# Substitutions in an antibody Fv modelled against a phosphotransfer protein

The surface covered by the binder consisted of several helices and a short, glycine-rich loop, with hydrophobic side chains bordered by charged ones. It belonged to a putative two-component system histidine-containing phosphotransfer protein from Flavobacteriaceae, possibly represented here by one domain. All structures, and every verdict on whether binding rose, fell or held, came from computation rather than measurement.

Target sequence: MEQPNLDYINEIAGGDPTFVDKLLDVVKKELPEEIQLYEKNFNDSAFAKAAENVHKLKHKLGILGLSQGYELAIAYEEELRNGKSTLKKKFDSLLDSCNRFISDL

Starting Fv: VH: QVHLEESGGGLVKPGGSLRLSCVASGFWDQNSLMSWIRQAPGKGLEWLSYIFTFAPLSSNADSMKGRFTISRDNARSSLYLQVHSLRVEDTAVYYCARPGGPPVSINNGFEHWGQGTLVTVSS VL: QSALTQPPSASGTPGQRVTISCSGSSSINGNWAAHWYQQLPGTAPKLLIYSNNNRPSGVPDRFSGSRSGTSASLAISGLRSEDEADYYCAAWDRSLEGWVFGTGTKVTVL

In silico complex, binder last:
């Protein structure tokens, strides 16, 4: 099972711990805000806007080393643009694991 | 194939402003550390600034703070450098550049460069 | 002046080996990865070597790089007239949170 991690952040940062800290701080701040906005738009049935939110969340999943999660987000974004949401439960579970991961750092 | 193209250079008087643009293709849906680098006539290369494409993380060279603002527009696959209060010593070819990858890393050199746009500051 | 130090020039005859040094400050030392660029007149720089000793695709193996301590080196073996150009090293500087370029070396083929 794929788990959120710092491998991608560490690779970008190339051994500079200040760079790691700055990028991680951005993710810690933005991820919860972007999740809340996604949830609001989905619950309001604003599926085009929810798809835009998933598009941004996709990049945060990538930064947290989730290549399979990134692909899931691509598929879910397309579903939402077509008025479908069969991947919602799987996507929300992935977001929950990311929130737990960043809160435990 | 990654392509970068700069524009927005030209002749400007001291104290003026310019907005430089860099349009990218072949990579913009990937995280990257897009940079501006300049070269004054007959001089060496000077890194100016970077911006991360999918997070609000950027850094400027100390000598450029207060006058240069890096930004991007992901919908247009574009990188910008706004330059204010131009001085004669800002005369240079301005390049946009991207480190190699994926994955992009500060341990990769700048593999992709545009051809540059010339800024001439003269009265 | 936050630059890596390079000799201003180097020269050789066709077929010779030319080396170019690059020295960093303490904020670059230890873990830094040196990159090397070739710049032909009127063109954008081209990456020759990244992370000390790696060649991008399409760069001939007569270009090589190494690092020892706080110094990096580019070697051009089998020197050719088309190698006449300016050469720059570069590295990430942790204290500047950005890249720094070397002062540049003009290579002349005699």
């Amino acid at each position: 099972m794929e788990q959120p991690n710092l491998d991608y952040i560490n690779e970008i940062a190339g051994g500079d711990p200040t760079f790691v800290d700055k990028l991680l701080d951005v993710v810690k701040k933005e991820l919860p805000e972007e999740i809340q906005l996604y949830e609001k738009n989905f619950n309001d049935s604003a599926f085009a806007k929810a798809a835009e939110n998933v598009h941004k969340l996709k990049h945060k999943l990538g930064i947290l080393g989730l290549s399979q999660g990134y692909e899931l987000a691509i598929a879910y974004e397309e579903e939402l643009r077509n008025g479908k949401s069969t991947l919602k439960k799987k996507f929300d579970s992935l977001l929950d694991s990311c929130n737990r991961f960043i809160s435990d750092l | 194939q990654v392509h970068l193209e700069e524009s927005g250079g030209g002749l400007v008087k001291p104290g003026g402003s310019l907005r430089l643009s860099c349009v990218a293709s072949g990579f913009w849906d990937q995280n990257s550390l897009m940079s501006w680098i300049r070269q004054a006539p007959g001089k060496g290369l000077e890194w100016l600034s970077y911006i991360f494409t999918f997070a609000p993380l950027s850094s400027n060279a100390d000598s450029m703070k207060g006058r240069f603002t890096i930004s991007r527009d992901n919908a247009r696959s574009s990188l910008y450098l706004q330059v204010h209060s131009l001085r004669v010593e800002d005369t240079a070819v301005y390049y946009c550049a991207r480190p190699g990858g994926p994955p992009v890393s500060i341990n990769n050199g700048f593999e992709h460069w545009g051809q540059g746009t010339l800024v001439t500051v003269s009265s | 002046q936050s630059a890596l130090t390079q000799p201003p020039s180097a020269s050789g005859t066709p077929g010779q080996r030319v080396t170019i040094s690059c020295s960093g400050s303490s904020s670059i030392n230890g873990n830094w990865a040196a990159h090397w660029y070739q710049q032909l007149p009127g063109t954008a720089p081209k990456l020759l070597i990244y992370s000390n000793n790696n060649r991008p695709s399409g760069v001939p193996d007569r270009f090589s790089g190494s690092r020892s301590g706080t110094s990096a080196s580019l070697a051009i073996s089998g020197l050719r007239s088309e190698d006449e150009a300016d050469y720059y090293c570069a590295a990430w500087d942790r204290s500047l949170e950005g890249w720094v370029f070397g002062t540049g070396t003009k290579v002349t083929v005699l």

Heavy- and light-chain residues carry the prefixes H: and L:, target residues carry none, and numbering is sequential along each chain. Initially, CDR-H2 lay against F19, L23, V26 and H59, CDR-H3 followed the stretch from E11 to G14, and CDR-L3 met D16, F19 and K22. Each trial was made from, and compared with, the best design so far, called the working design.

## Trial 1

H:A55I, H:V104P and H:S105N together left predicted affinity essentially unchanged. In CDR-H2, isoleucine packed against V26 and I63, where alanine had only grazed the target. In CDR-H3, position 104 stayed marginal, while H:N105 rested on E11 without serine's hydrogen bond to its backbone. Gains and losses may have cancelled, and none of the substitutions was kept.

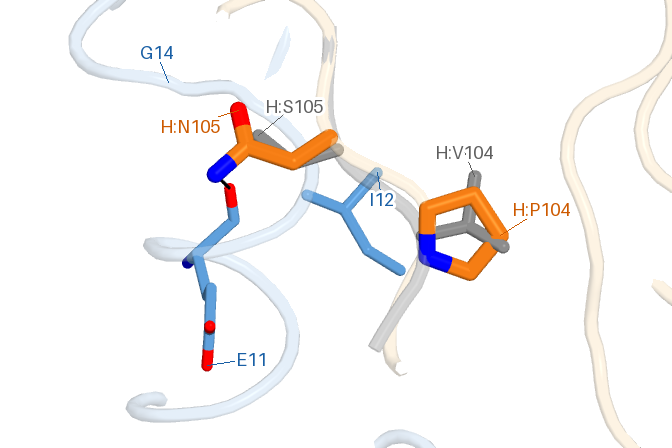
H:S105N and H:V104P beside E11, I12 and G14, with old side chains gray, new ones orange and target residues blue. These views use one predicted model apiece and draw its polar contacts as dashes; the text goes by what most predictions agree on, which may be fewer bonds.

## Trial 2

With H:V104W, H:S105E and H:I106T, predicted affinity decreased sharply. The variant could not be placed reliably on the target. Previously, H:S105 had bonded to the E11 backbone, while H:I106 formed a main-chain hydrogen bond with I12 and lay against A13 and G14. Added bulk, a negative charge near E11 or lost hydrophobic surface could each have disturbed this close fit.

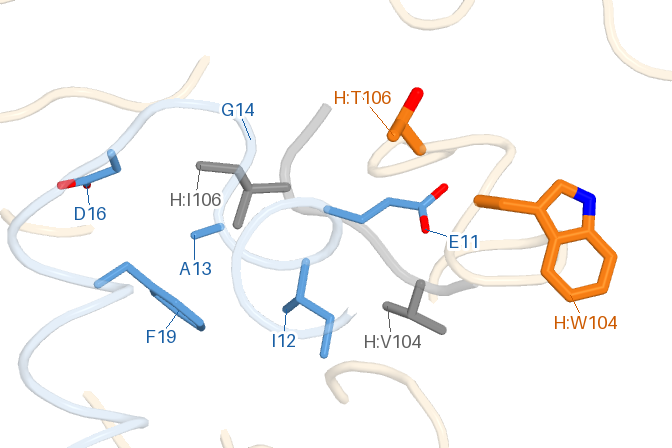
H:I106T and H:V104W laid onto the earlier pose, near E11 to G14, D16 and F19.

## Trial 3

H:P103G caused a large decrease in predicted affinity. The proline ring had packed against Y8 and E11, whereas glycine made no lasting contact. Proline restricts the backbone and glycine frees it, so the substitution probably cost CDR-H3 both packing and shape.

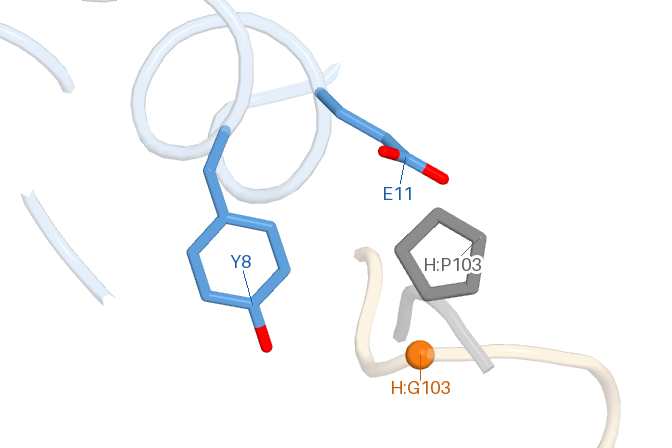
H:P103G beside Y8 and E11.

## Trial 4

After H:S105L, predicted affinity decreased steeply. No dependable binding arrangement emerged. Leucine is bulkier than serine and has no side-chain donor for the E11 backbone, which suggested that this position suited a compact polar residue.

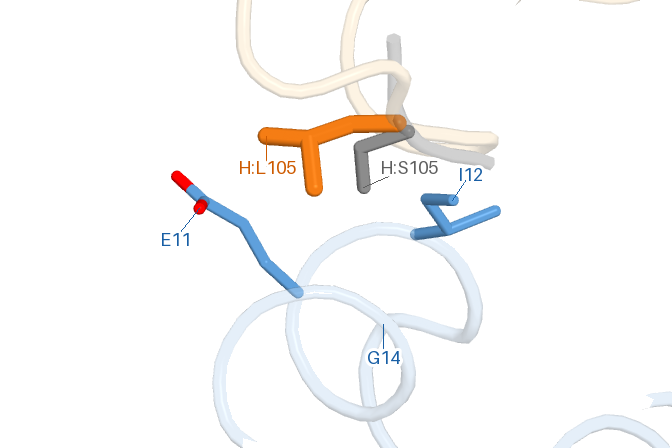
H:S105L laid onto the earlier pose, near E11, I12 and G14.

## Trial 5

H:A55I alone increased predicted affinity. Alanine had scarcely reached L23 and V26, but isoleucine packed against V26 and I63, plausibly filling hydrophobic space between the helices. Nearby, H:F52 and H:I106 took over contact with F19 from H:L33 and H:L57. The variant became the working design, and its gain implied that the CDR-H3 pair in trial 1 had masked this benefit.

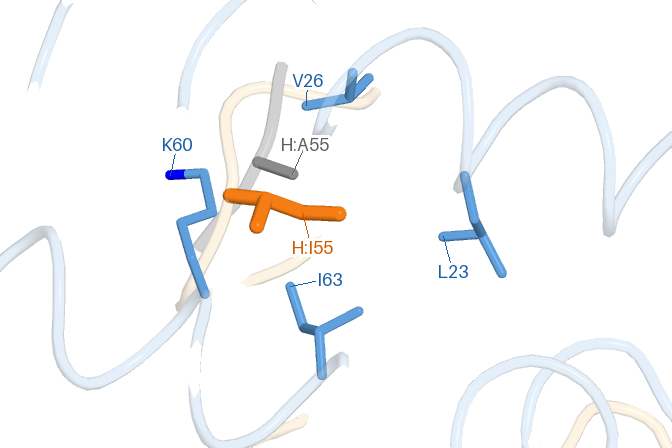
H:A55I among L23, V26, K60 and I63.

## Trial 6

Combining H:F54L, H:S105M and L:E97I decreased predicted affinity greatly. The Fv adopted a different pose, with position 54 moving from H59 to V26 and H:M105 merely brushing Y8 and S67. L:I97 lay against G14, having lost glutamate's salt bridge to K22. Separate anchors changed at once, so no single substitution could be blamed.

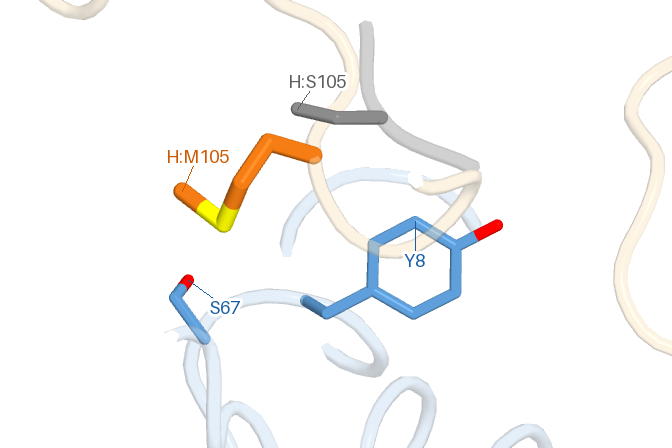
H:S105M near Y8 and S67, with the old binder laid onto the new pose.

## Trial 7

For H:N107H with L:W92Y, the outcome was a large decrease in predicted affinity. Histidine preserved asparagine's packing and backbone hydrogen bond at G14. Tyrosine still touched F19 but lacked tryptophan's hydrogen bond to D16, and neighboring CDR-L3 contacts with G15 and K22 lapsed. This pointed tentatively to the indole, which offers both a broad ring and an NH donor.

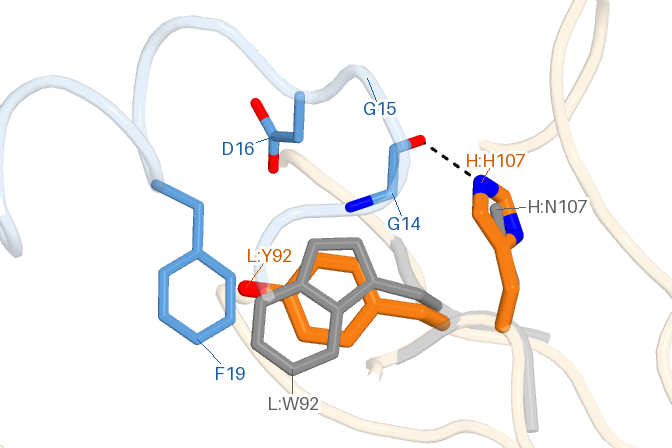
L:W92Y and H:N107H around G14, G15, D16 and F19.

## Trial 8

H:I55Q, H:P56Y and H:S105I sharply decreased predicted affinity. Glutamine lay against L23 and K60 in place of V26 and I63. Tyrosine only skimmed E30, whereas proline had packed on both V26 and E30. H:I105 exchanged the E11 hydrogen bond for contact with I12. Poorer hydrophobic fit in CDR-H2 and the missing polar contact may both have contributed.

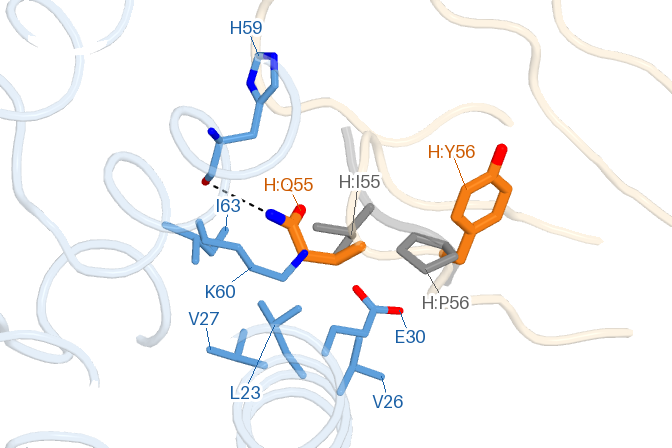
H:I55Q and H:P56Y near L23, V26, E30, K60 and I63.

## Trial 9

When H:Y50R, H:S105A and L:E97V were introduced, predicted affinity decreased substantially. The pose shifted, and arginine bonded to the I12 backbone instead of covering F19 as tyrosine had. Alanine lost the bond to E11, and valine sat against D16 with no salt bridge to K22. H:P103 left Y8 and E11, and H:I106 lost its bond to I12, suggesting that CDR-H3 had slipped out of register.

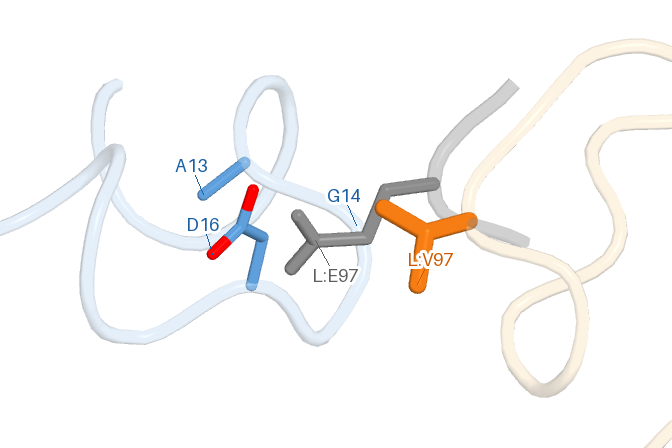
L:E97V near A13, G14 and D16, with the old binder laid onto the new pose.

## Trial 10

The pair H:F52R and L:E97S brought a steep decrease in predicted affinity. Phenylalanine had spanned I12, F19 and L23, but arginine retained only L23. Serine hardly reached K22 and could form no salt bridge. Placing a charge on a hydrophobic patch was a likely cost, although it was not tested separately.

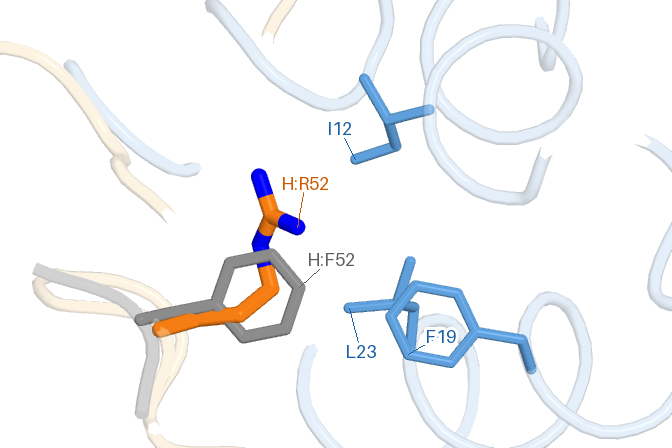
H:F52R beside I12, F19 and L23.

## Trial 11

H:Q30E and L:R94S increased predicted affinity. Neither residue at H:30, in CDR-H1, contacted the target consistently. In CDR-L3, arginine had bonded to the G15 backbone and leaned on D16, whereas serine hydrogen-bonded to D16 itself. A short donor may have suited this loop, or the more negative Fv may have complemented nearby target lysines. Both substitutions entered the working design.

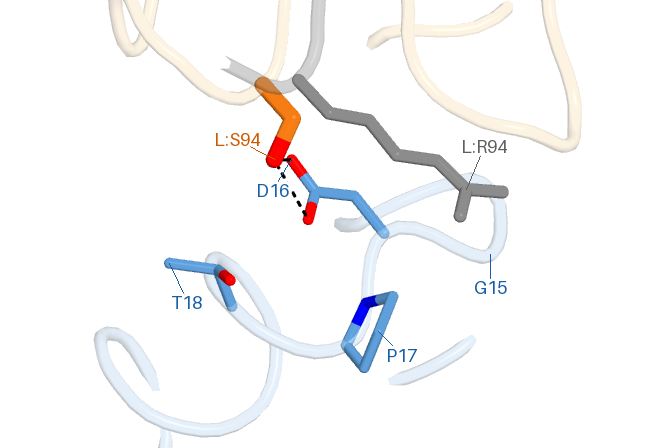
L:R94S beside G15, D16, P17 and T18.

## Trial 12

Predicted affinity held about level with H:D29N, H:N107G and L:N31L. Position H:29 stayed clear of the target, and L:31, in CDR-L1, traded a light touch on G14 and G15 for one on P17. Glycine gave up asparagine's hydrogen bond to G14, which therefore seemed dispensable. The working design stayed as it was.

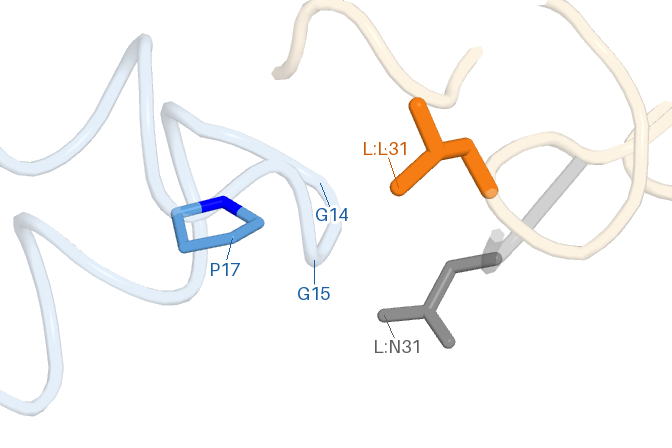
L:N31L near G14, G15 and P17.

## Trial 13

Together, H:N31R, H:V104P and L:E97Q increased predicted affinity. Arginine packed against Y70, which asparagine had only brushed, and neighboring H:E30 gained a salt bridge to K58. Proline, like valine, made little contact, though it may have stiffened CDR-H3. L:Q97 surrendered the K22 salt bridge but packed against T18 and K22 and hydrogen-bonded to D16, a carboxylate that glutamate would tend to repel. All three were carried forward, their individual shares unresolved.

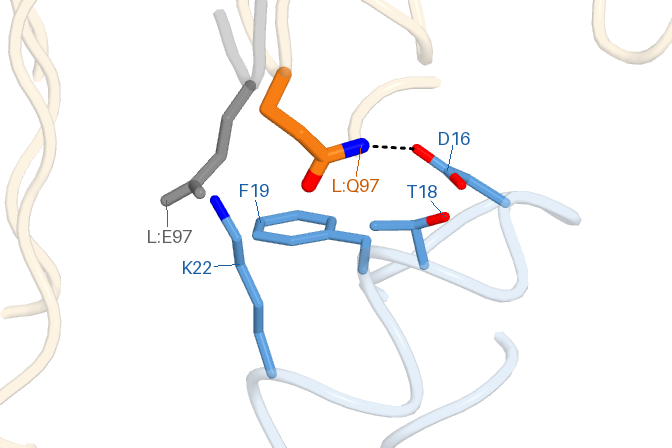
L:E97Q among D16, T18, F19 and K22.

## Trial 14

H:Y50M with H:P56M decreased predicted affinity. H:M50 still packed against F19. H:M56 kept contact with the target's E30 and added a backbone hydrogen bond there, but lost V26. Two flexible side chains had replaced rings, possibly making CDR-H2 a less well-shaped partner.

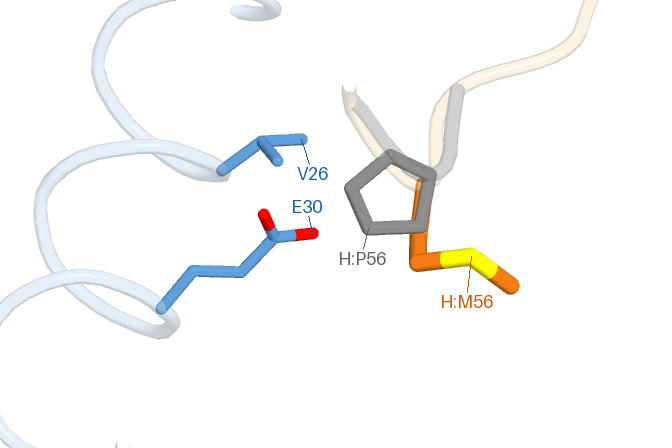
H:P56M beside V26 and E30.

## Trial 15

A decrease in predicted affinity followed H:L57Y, H:N107S and L:S94N. Tyrosine kept leucine's contacts with K22 and V26 but not L23, and H:I55 lost I63. H:S107 only grazed G14, while L:N94 touched D16 without a hydrogen bond. Since position 107 had tolerated glycine, disturbed CDR-H2 packing seemed a plausible contributor.

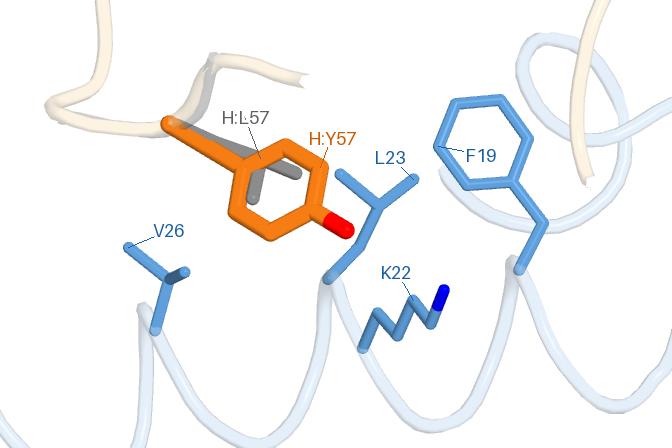
H:L57Y near F19, K22, L23 and V26.

## Trial 16

On introduction of H:P104Q and H:S105P, predicted affinity decreased. Glutamine lost proline's faint contact with Y8 and I12, and H:P105 packed on I12 without bonding to E11. Moving the proline along by one residue removed a donor and may have altered the loop's shape.

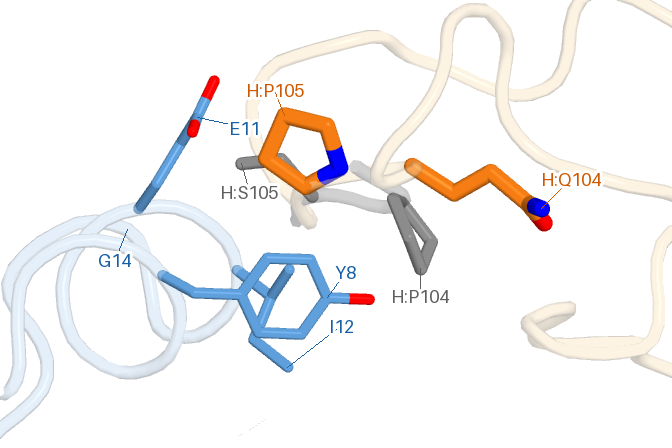
H:S105P and H:P104Q near Y8, E11, I12 and G14.

## Trial 17

H:S105N alone made little difference to predicted affinity. Unlike in trial 1, asparagine reproduced serine's hydrogen bond to the E11 backbone, and it also packed against that residue. A small polar donor thus appeared sufficient in this background, but serine was retained.

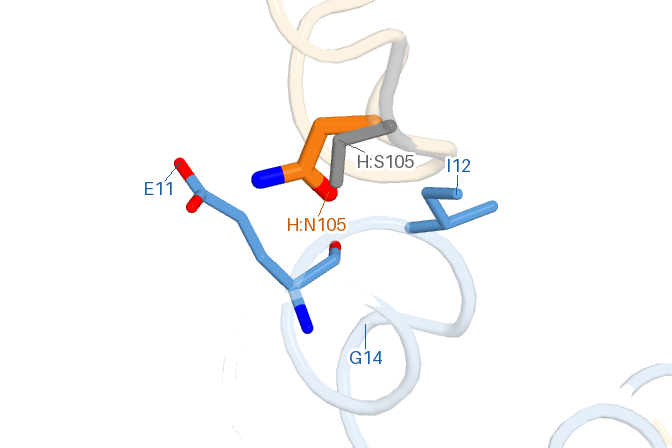
H:S105N beside E11, I12 and G14.

## Trial 18

With L:S94M, predicted affinity remained about the same. Methionine replaced the hydrogen bond to D16 with packing against it. Either the packing compensated, or the bond mattered little while L:W92 and L:Q97 also engaged D16. The substitution was not adopted.

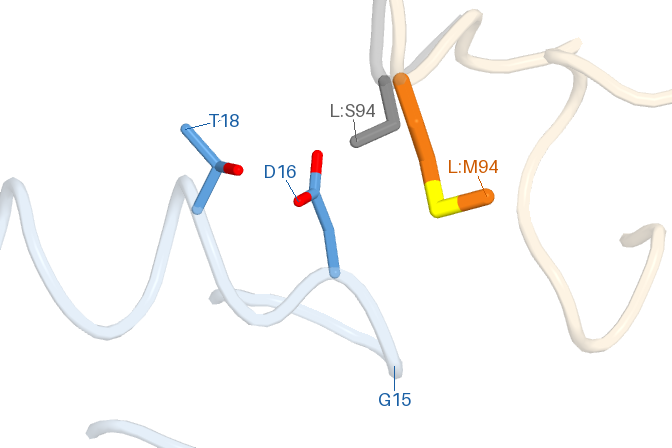
L:S94M near G15, D16 and T18.

## The resulting design

The best design was that of trial 13, carrying H:Q30E, H:N31R, H:A55I, H:V104P, L:R94S and L:E97Q. Its interface was modelled with confidence, and its predicted affinity was far above that of the starting Fv.

Final Fv: VH: QVHLEESGGGLVKPGGSLRLSCVASGFWDERSLMSWIRQAPGKGLEWLSYIFTFIPLSSNADSMKGRFTISRDNARSSLYLQVHSLRVEDTAVYYCARPGGPPPSINNGFEHWGQGTLVTVSS VL: QSALTQPPSASGTPGQRVTISCSGSSSINGNWAAHWYQQLPGTAPKLLIYSNNNRPSGVPDRFSGSRSGTSASLAISGLRSEDEADYYCAAWDSSLQGWVFGTGTKVTVL

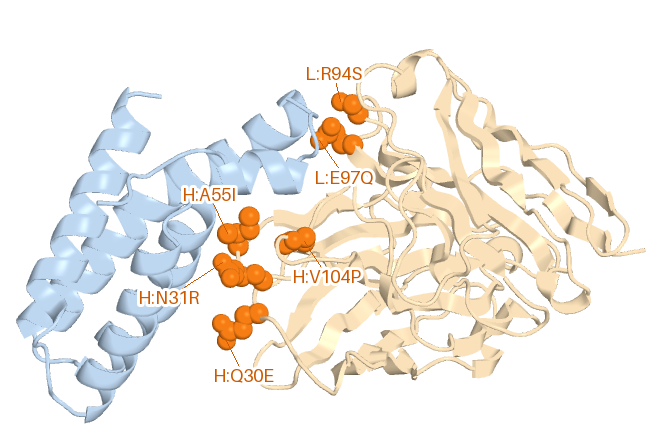
The whole final complex, with the target pale blue, the binder pale orange and side chains that differ from the start as orange spheres.

## What the target favored

The predictions favored hydrophobic CDR-H2 side chains over I12, F19, L23, V26, H59 and I63: aromatic rings at H:50, H:52 and H:54, isoleucine at H:55, proline at H:56 and leucine at H:57. Only the benefit of H:I55 was isolated, and the others were inferred from combined substitutions.

Along Y8 and E11 to G14, they favored proline at H:103, serine or asparagine at H:105, and H:I106 lying against the target backbone. Around D16, the preferred design offered neutral donors from L:W92 and L:Q97, while L:94 accepted serine or methionine. At the edge, H:E30 paired with K58 and H:R31 covered Y70.

The clearest things to avoid were glycine at H:103 and leucine at H:105, each of which alone sharply decreased predicted affinity. Combinations placing other nonpolar residues at H:105, or arginine at H:50 or H:52 over the F19 patch, were also disfavored.